# Designing a minibinder for ferrous iron transport protein A

Target, ferrous iron transport protein A: MSGWAPGGALVSTVEVTATTVQRGDVIQLGGRACRVMDLFQLPQGAKRLLFESGELLTIHTRTRLAAVRVQRRR

Starting binder: MKKKRITKKDKRIARREARQGWREIKNLGGAVLGDYKSPRDFARENAPDWVDYIAAVVKEEDPDVDEDELKDFIRSELEKLI

This is the structural model for those sequences.
């Protein structure tokens, strides 16, 4: 679900993959919000996500995750 | 064509990578509910790509290894963990 926040930011729910995930994406893992701090490209299209919590998750080409993304309008 | 057998070093690398990937999922597992039913469900759904990834890591150090034998070993190791 998407909607507008004060200040013109767009908040949307998106499905992300190893190729589309971005820093700042908040991954919805079992009701827990895990914000992506950094990304590391790995062989075979894999991506390793470093969350602000310090936890890691390596995802692969078929992995699908629900995320919340904030996009500022100008 | 002669295929190089998987070595003890190859197996050690493969086990390390498989265990690391499973550890990541378990560390997040108490929070993993979304579209995946469980940490095991997430791992099993992604396992084919995991196999390809781990094989690529091993082949970086041992490019001549029999890839079919290597992937069979990796699948077996993931099945034991998950």
């Amino acid at each position: 679900m998407s909607g507008w926040a004060p200040g013109g930011a767009l908040v949307s729910t998106v499905e992300v993959t190893a190729t589309t995930v971005q820093r700042g994406d908040v991954i919805q893992l079992g009701g827990r919000a895990c914000r992506v701090m950094d990304l590391f490209q790995l062989p075979q299209g894999a991506k390793r996500l470093l969350f602000e919590s310090g936890e890691l998750l390596t995802i692969h080409t078929r992995t699908r995750l629900a995320a919340v993304r904030v996009q500022r309008r100008r | 064509m002669k295929k190089k057998r998987i070595t003890k070093k190859d197996k050690r690398i493969a086990r390390r990578e498989a265990r690391q990937g499973w550890r990541e999922i378990k560390n997040l597992g108490g929070a993993v509910l979304g579209d995946y039913k469980s940490p095991r469900d997430f791992a099993r759904e992604n396992a084919p790509d995991w196999v390809d990834y781990i094989a690529a890591v091993v082949k970086e150090e041992d490019p001549d290894v029999d890839e079919d034998e290597l992937k069979d070993f990796i699948r077996s190791e993931l099945e034991k963990l998950i």

Every structure here is computed, and every effect on binding is a prediction rather than a measurement.

## The two helices and the loop between them

The binder's Trp50, in its second helix, rests against target His60. Does histidine in place of Trp50 sacrifice binding strength?

No, predicted strength is preserved, and the starting binder remains the working design. His50 still meets target His60 and adds a hydrogen bond, perhaps offsetting contacts lost elsewhere with target Arg62 and Ala46.

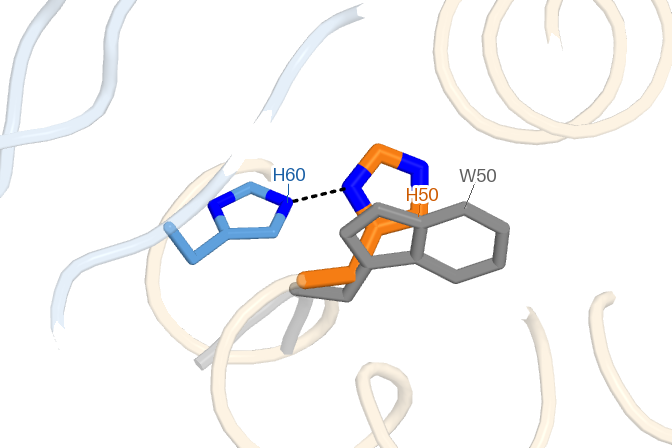
Histidine (orange) in place of Trp50 (gray), beside target His60 (blue). The close-ups each come from a single predicted structure, whose polar contacts are dashed; the description keeps to bonds found in a majority of the models.

Binder Glu24, in the first helix, forms a salt bridge with target Arg48, hydrogen-bonds to Thr58 and lies against Leu56 and Leu57. Binder Leu33 grazes target Leu29 and Gly30. With aspartate in place of Glu24 and valine in place of Leu33, does the binder become less sticky?

No, it is predicted to be about equally sticky, and neither swap is kept. The shorter Asp24 loses the salt bridge, but the binder shifts, and Val33 meets target Glu15, Arg64, Leu65 and Ala66. New backbone hydrogen bonds from the loop may compensate.

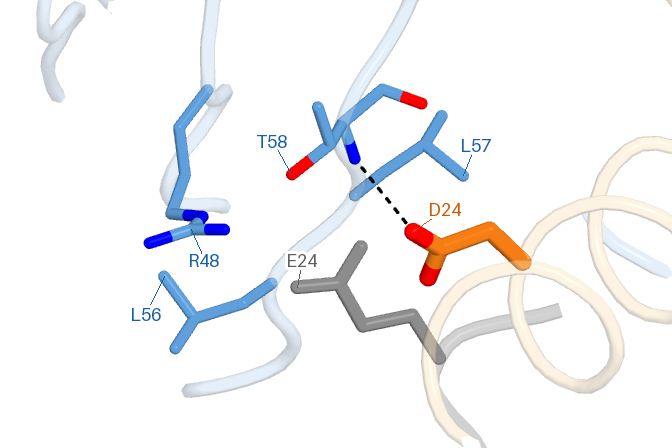
Aspartate in place of Glu24, with target Arg48, Leu56, Leu57 and Thr58.

Binder Phe42 touches target Leu57 and Thr63. How should arginine in place of Phe42, again with valine in place of Leu33, rank against the working design?

Far below it in predicted binding, with no reliable placement on the target. Since Val33 is tolerated in the previous design, suspicion falls on bringing a charge to a leucine surface, though the swaps are not separated.

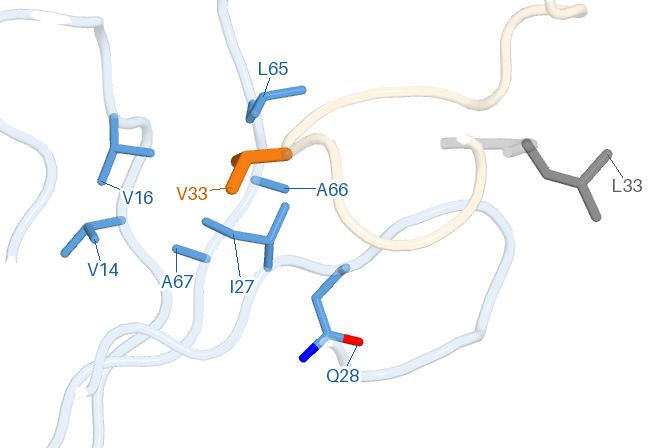
Valine in place of Leu33, overlaid on the earlier pose, near target Ile27, Gln28 and Leu65.

Asp35, in the binder's loop, has no lasting contact with the target. Does lysine in place of Asp35 sacrifice strength?

No, predicted strength improves, and Lys35 joins the working design. It makes no lasting contact in this model either, so contacts do not explain the gain.

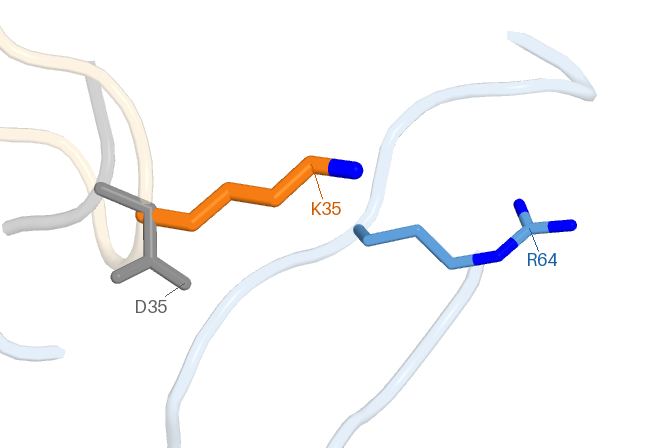
Lysine in place of Asp35, near target Arg64.

Binder Asp49 pairs with the charge of target Arg62, hydrogen-bonds to that residue's backbone and to Thr61, and touches His60. With isoleucine in place of Asp49 and tryptophan in place of Glu24, the partner of target Arg48, is the binder less sticky?

Yes, far less by prediction, and the model cannot place it with confidence. Neither hydrophobic replacement can form a salt bridge, which probably leaves both target arginines without partners.

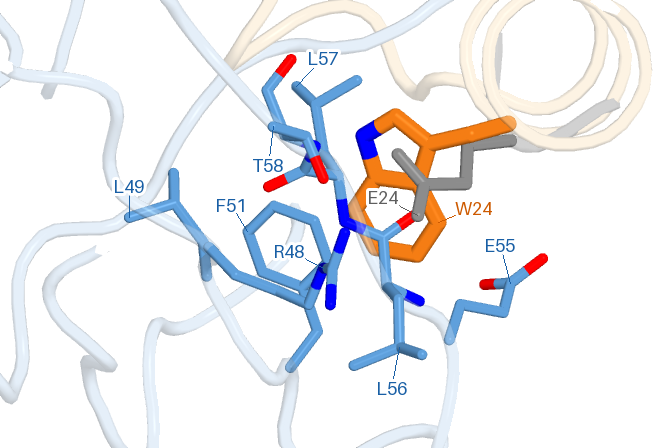
Tryptophan in place of Glu24, overlaid on the earlier pose, with target Arg48, Leu57 and Thr58.

Binder Arg23 makes no consistent target contact. Where does a design with glutamate in place of Arg23 rank?

About level with the working design in predicted binding, so the swap is left out. Glu23 also stays clear of the target, which may explain why reversing the charge matters little. Elsewhere, binder Lys35 now touches target Arg64.

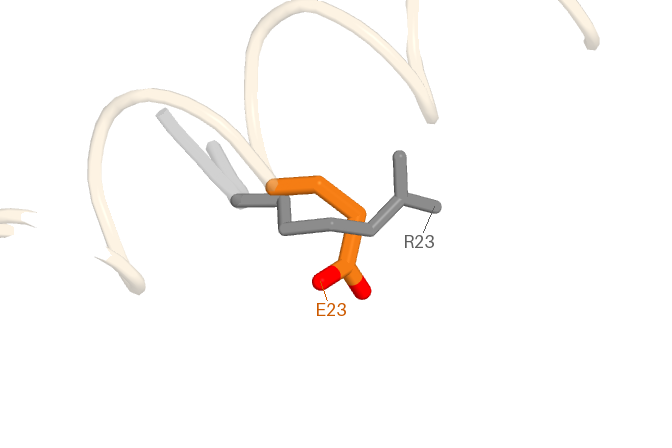
Glutamate in place of Arg23, with no target residue near enough to draw.

Binder Val32 shares a backbone hydrogen bond with target Gly30, while binder Ile6 has no regular target partner. Does leucine in place of both Ile6 and Val32 cost strength?

Yes, predicted strength drops. Leu32 only brushes target Leu29 and Gly30, without the hydrogen bond. A longer side chain may hinder the loop's approach, although Leu6 could contribute.

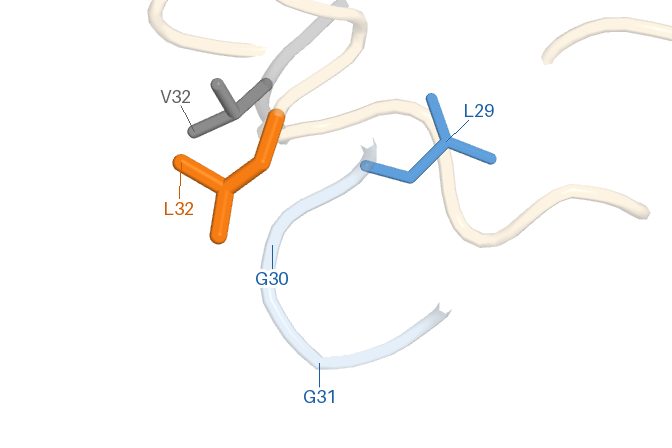
Leucine in place of Val32, beside target Leu29, Gly30 and Gly31.

## Around the target's His60 and Arg62

Binder Asn46 hydrogen-bonds to both the backbone and side chain of target Thr63, and binder Trp50 leans on target His60. With histidine in place of Asn46 and arginine in place of Trp50, does stickiness fall?

Yes, the predicted fall is large. His46 retains a hydrogen bond to target Thr63 but loses the backbone bond, and Arg50 scarcely reaches target His60. Binder Asp49 also loses its bond to target Thr61, suggesting that the swaps loosen the whole patch.

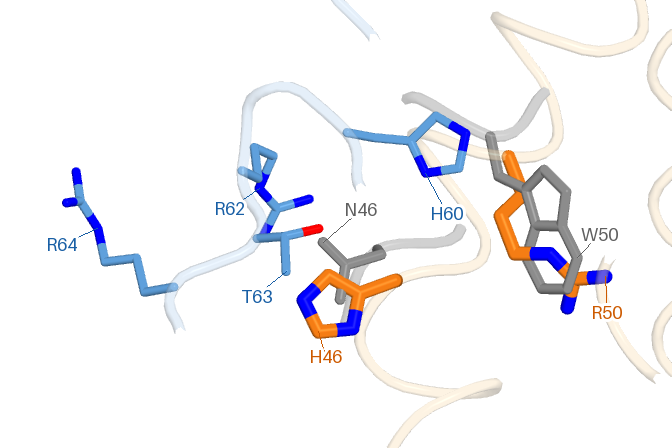
Histidine in place of Asn46 and arginine in place of Trp50, with target His60, Arg62 and Thr63.

Binder Pro48 sits against target Arg62, and binder Asp52 skims target Gln44. How does a design with aspartate in place of Pro48 and leucine in place of Asp52 rank?

Below the working design in predicted binding. Asp48 hardly meets the arginine and forms no salt bridge, while Leu52 remains marginal. The proline ring's fit may be worth more here than a nearby opposite charge.

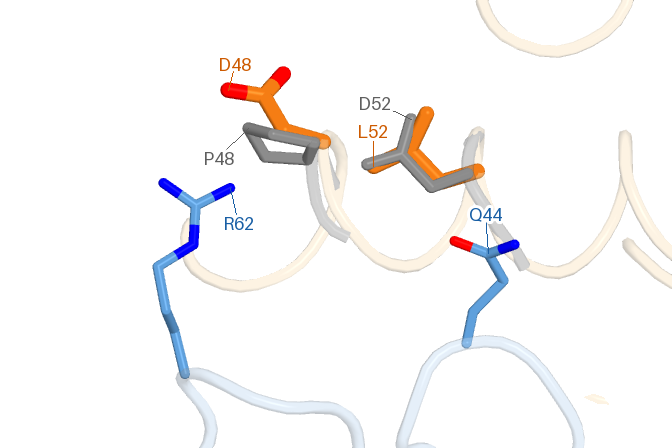
Aspartate in place of Pro48 and leucine in place of Asp52, with target Gln44 and Arg62.

Binder Tyr53 nestles among target Leu42, Pro43, Ala46 and His60. Does valine in place of Tyr53 sacrifice strength?

Yes, predicted strength falls sharply, and no dependable binding arrangement emerges. This lone swap isolates the position: valine is probably too short to span the surface that the aromatic ring covers.

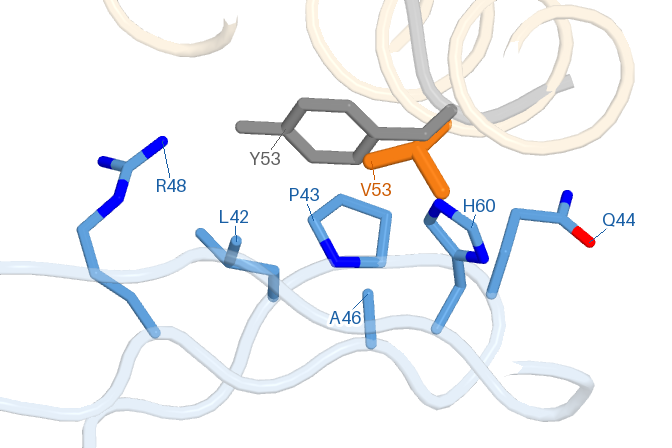
Valine in place of Tyr53, with target Leu42, Pro43, Ala46 and His60.

## The helical faces and their margins

Binder Ala56 touches target Gln44, and binder Glu24 still bonds to target Arg48 and Thr58. With serine in place of Ala56 and aspartate in place of Glu24, is the binder less sticky?

Yes, it is predicted to be less sticky. Ser56 keeps its contact, but Asp24 retains only target Leu56. The shorter acid apparently cannot reach its polar partners, and this time no new loop contacts compensate.

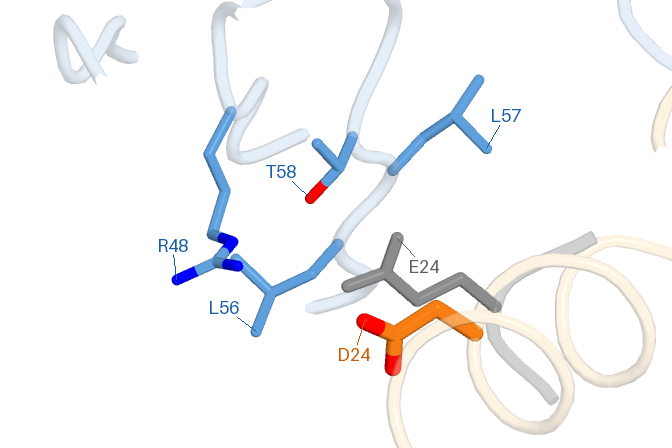
Aspartate in place of Glu24, beside target Arg48, Leu56, Leu57 and Thr58.

Binder Glu45 only grazes target Arg62, and binder Ala47 has no persistent target contact. Where does methionine in place of Glu45, together with leucine in place of Ala47, rank?

Above the working design in predicted binding, so both swaps are carried forward alongside Lys35. Neither gains a contact that explains the result. They might stabilize the binder's own fold, but neither can be credited alone.

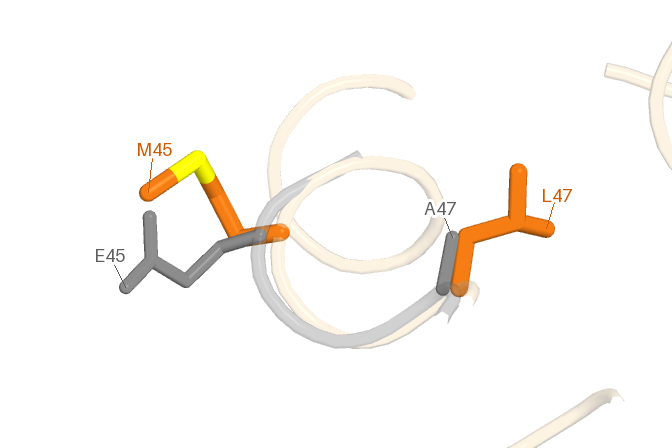
Methionine in place of Glu45 and leucine in place of Ala47, with no target residue near enough to draw.

Binder Leu33 lightly touches target Leu29, while binder Glu24 holds target Arg48. Do phenylalanine in place of Leu33 and arginine in place of Glu24 sacrifice strength?

Yes, the predicted loss is large, with no trustworthy docking. Arg24 would face another positive charge, making repulsion a plausible cause, though the bulkier loop residue may also interfere.

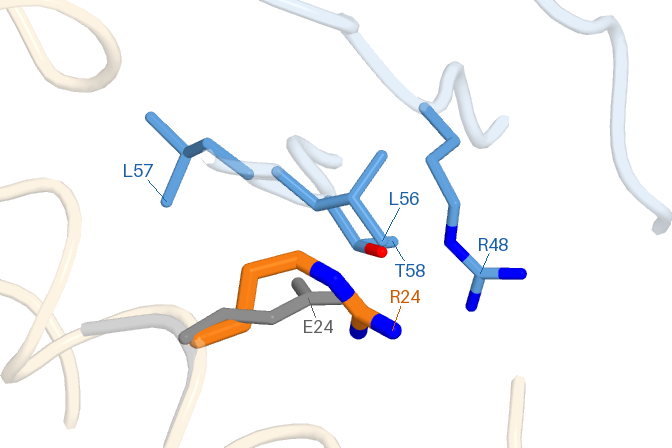
Arginine in place of Glu24, overlaid on the earlier pose, with target Arg48 and Thr58.

Binder Val32 now rests on target Leu29, and binder Asp52 still skims target Gln44. With glycine in place of Val32 and asparagine in place of Asp52, does the binder become less sticky?

No, it is predicted to be stickier, and both swaps enter the working design. Gly32 makes a backbone hydrogen bond with target Gly30, while Asn52 stays peripheral. Binder Leu33 and Tyr36 gain contacts with target Leu29 and Leu65 respectively, though binder Phe42 leaves target Leu57. Glycine's flexibility may help the loop settle.

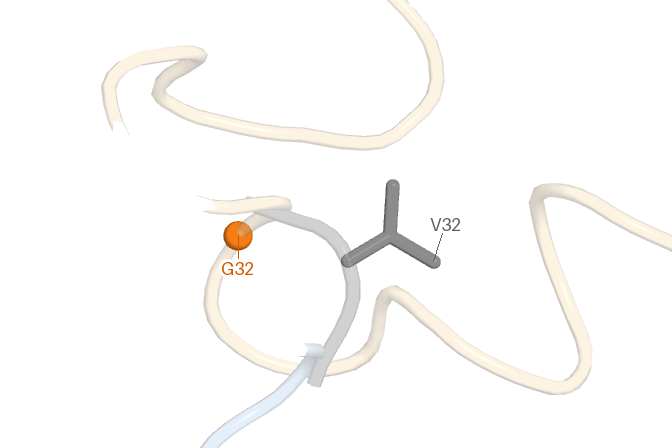
Glycine in place of Val32, with the old binder overlaid on the new pose.

Binder Asp49 bonds to target Thr61 and Arg62, and binder Tyr53 covers the patch around target Leu42. How does leucine in place of Asp49, with arginine in place of Tyr53, rank?

Far below the working design in predicted binding, without a credible placement. Leucine cannot supply the acid's polar bonds, and arginine probably fits poorly where the ring sits. Either change could account for the loss.

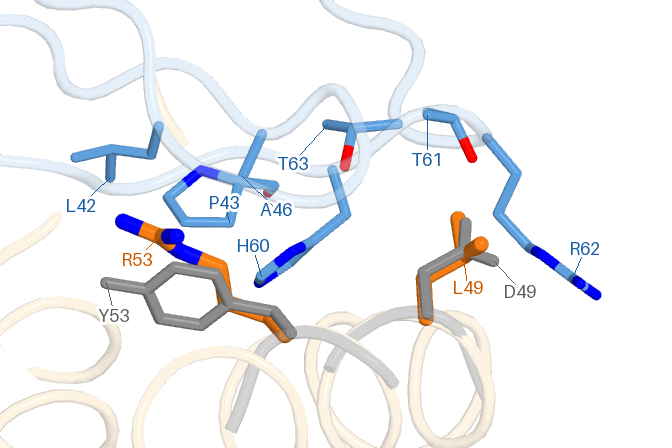
Leucine in place of Asp49 and arginine in place of Tyr53, overlaid on the earlier pose, with target Leu42, His60 and Arg62.

Binder Asn46 hydrogen-bonds to target Thr63, and binder Asn52 brushes target Gln44. Do glutamine in place of Asn46 and aspartate in place of Asn52 cost strength?

No, predicted strength holds about steady, and the working design is unchanged. Gln46 loses the bond to the backbone of target Thr63, but keeps one to its side chain and reaches His60. Added contacts from binder Phe42 and Met45 may balance the losses. Tolerance of the restored Asp52 hints that Gly32 matters more to the earlier gain.

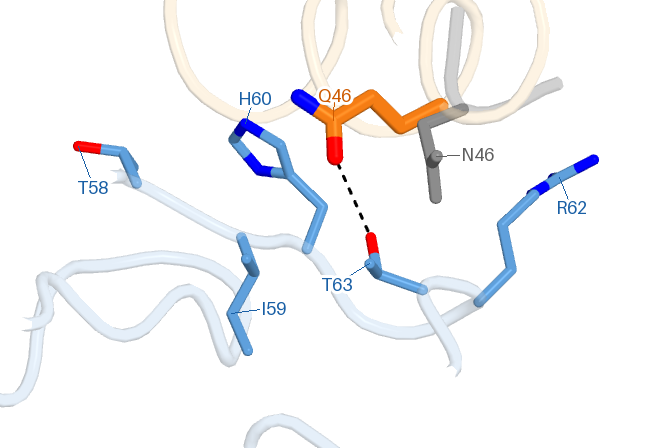
Glutamine in place of Asn46, with target His60, Arg62 and Thr63.

Binder Leu28 tucks against target Leu29, Phe51, Glu55 and Leu57. With aspartate in place of Leu28 and leucine in place of Asp49, the partner of target Arg62, does stickiness fall?

Yes, steeply by prediction, and the binder's position becomes uncertain. The likely trouble is a double mismatch: a charge enters a largely oily patch, while an oily side chain enters a polar site.

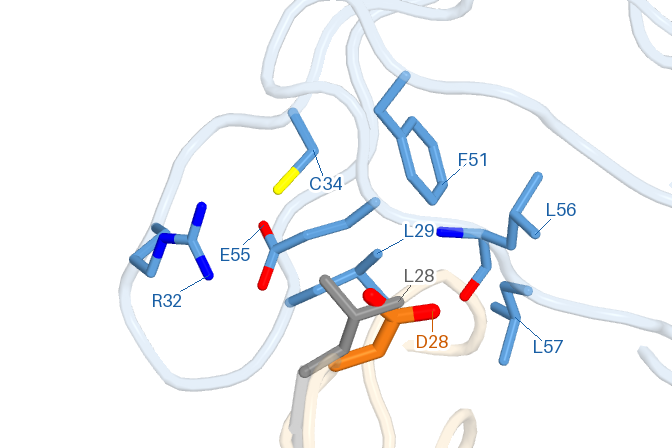
Aspartate in place of Leu28, overlaid on the earlier pose, with target Leu29, Phe51, Glu55 and Leu57.

## The whole interface

The best design carries Gly32, Lys35, Met45, Leu47 and Asn52, and ranks far above the start in predicted binding.

Its sequence: MKKKRITKKDKRIARREARQGWREIKNLGGAGLGKYKSPRDFARMNLPDWVNYIAAVVKEEDPDVDEDELKDFIRSELEKLI

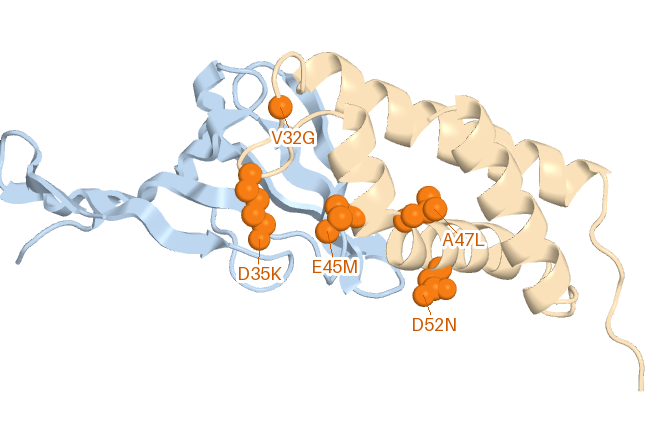
The final complex, with the target pale blue, the binder pale orange and side chains that differ from the start as orange spheres.

The predictions favor a binder with acids facing the target's arginines: Glu24, long enough to reach target Arg48, and Asp49 against target Arg62. They also favor hydrophobic Leu28 at the patch around target Phe51, aromatic Tyr53 beside target Leu42 and Pro43, an amide at binder position 46 for target Thr63, and a ring at position 50 for target His60. Of these, only Tyr53 is shown to matter by a lone swap.

In the binder's loop, the favored design uses Gly32 and Gly34 for backbone hydrogen bonds to target Gly30 and Gln28. Its Lys35 forms a salt bridge with target Glu15, a possible reason for that swap's benefit.

The predictions argue against shrinking Tyr53, replacing either anchoring acid with a hydrophobic residue, making position 24 positive, or putting a charge at binder positions 28 and 42.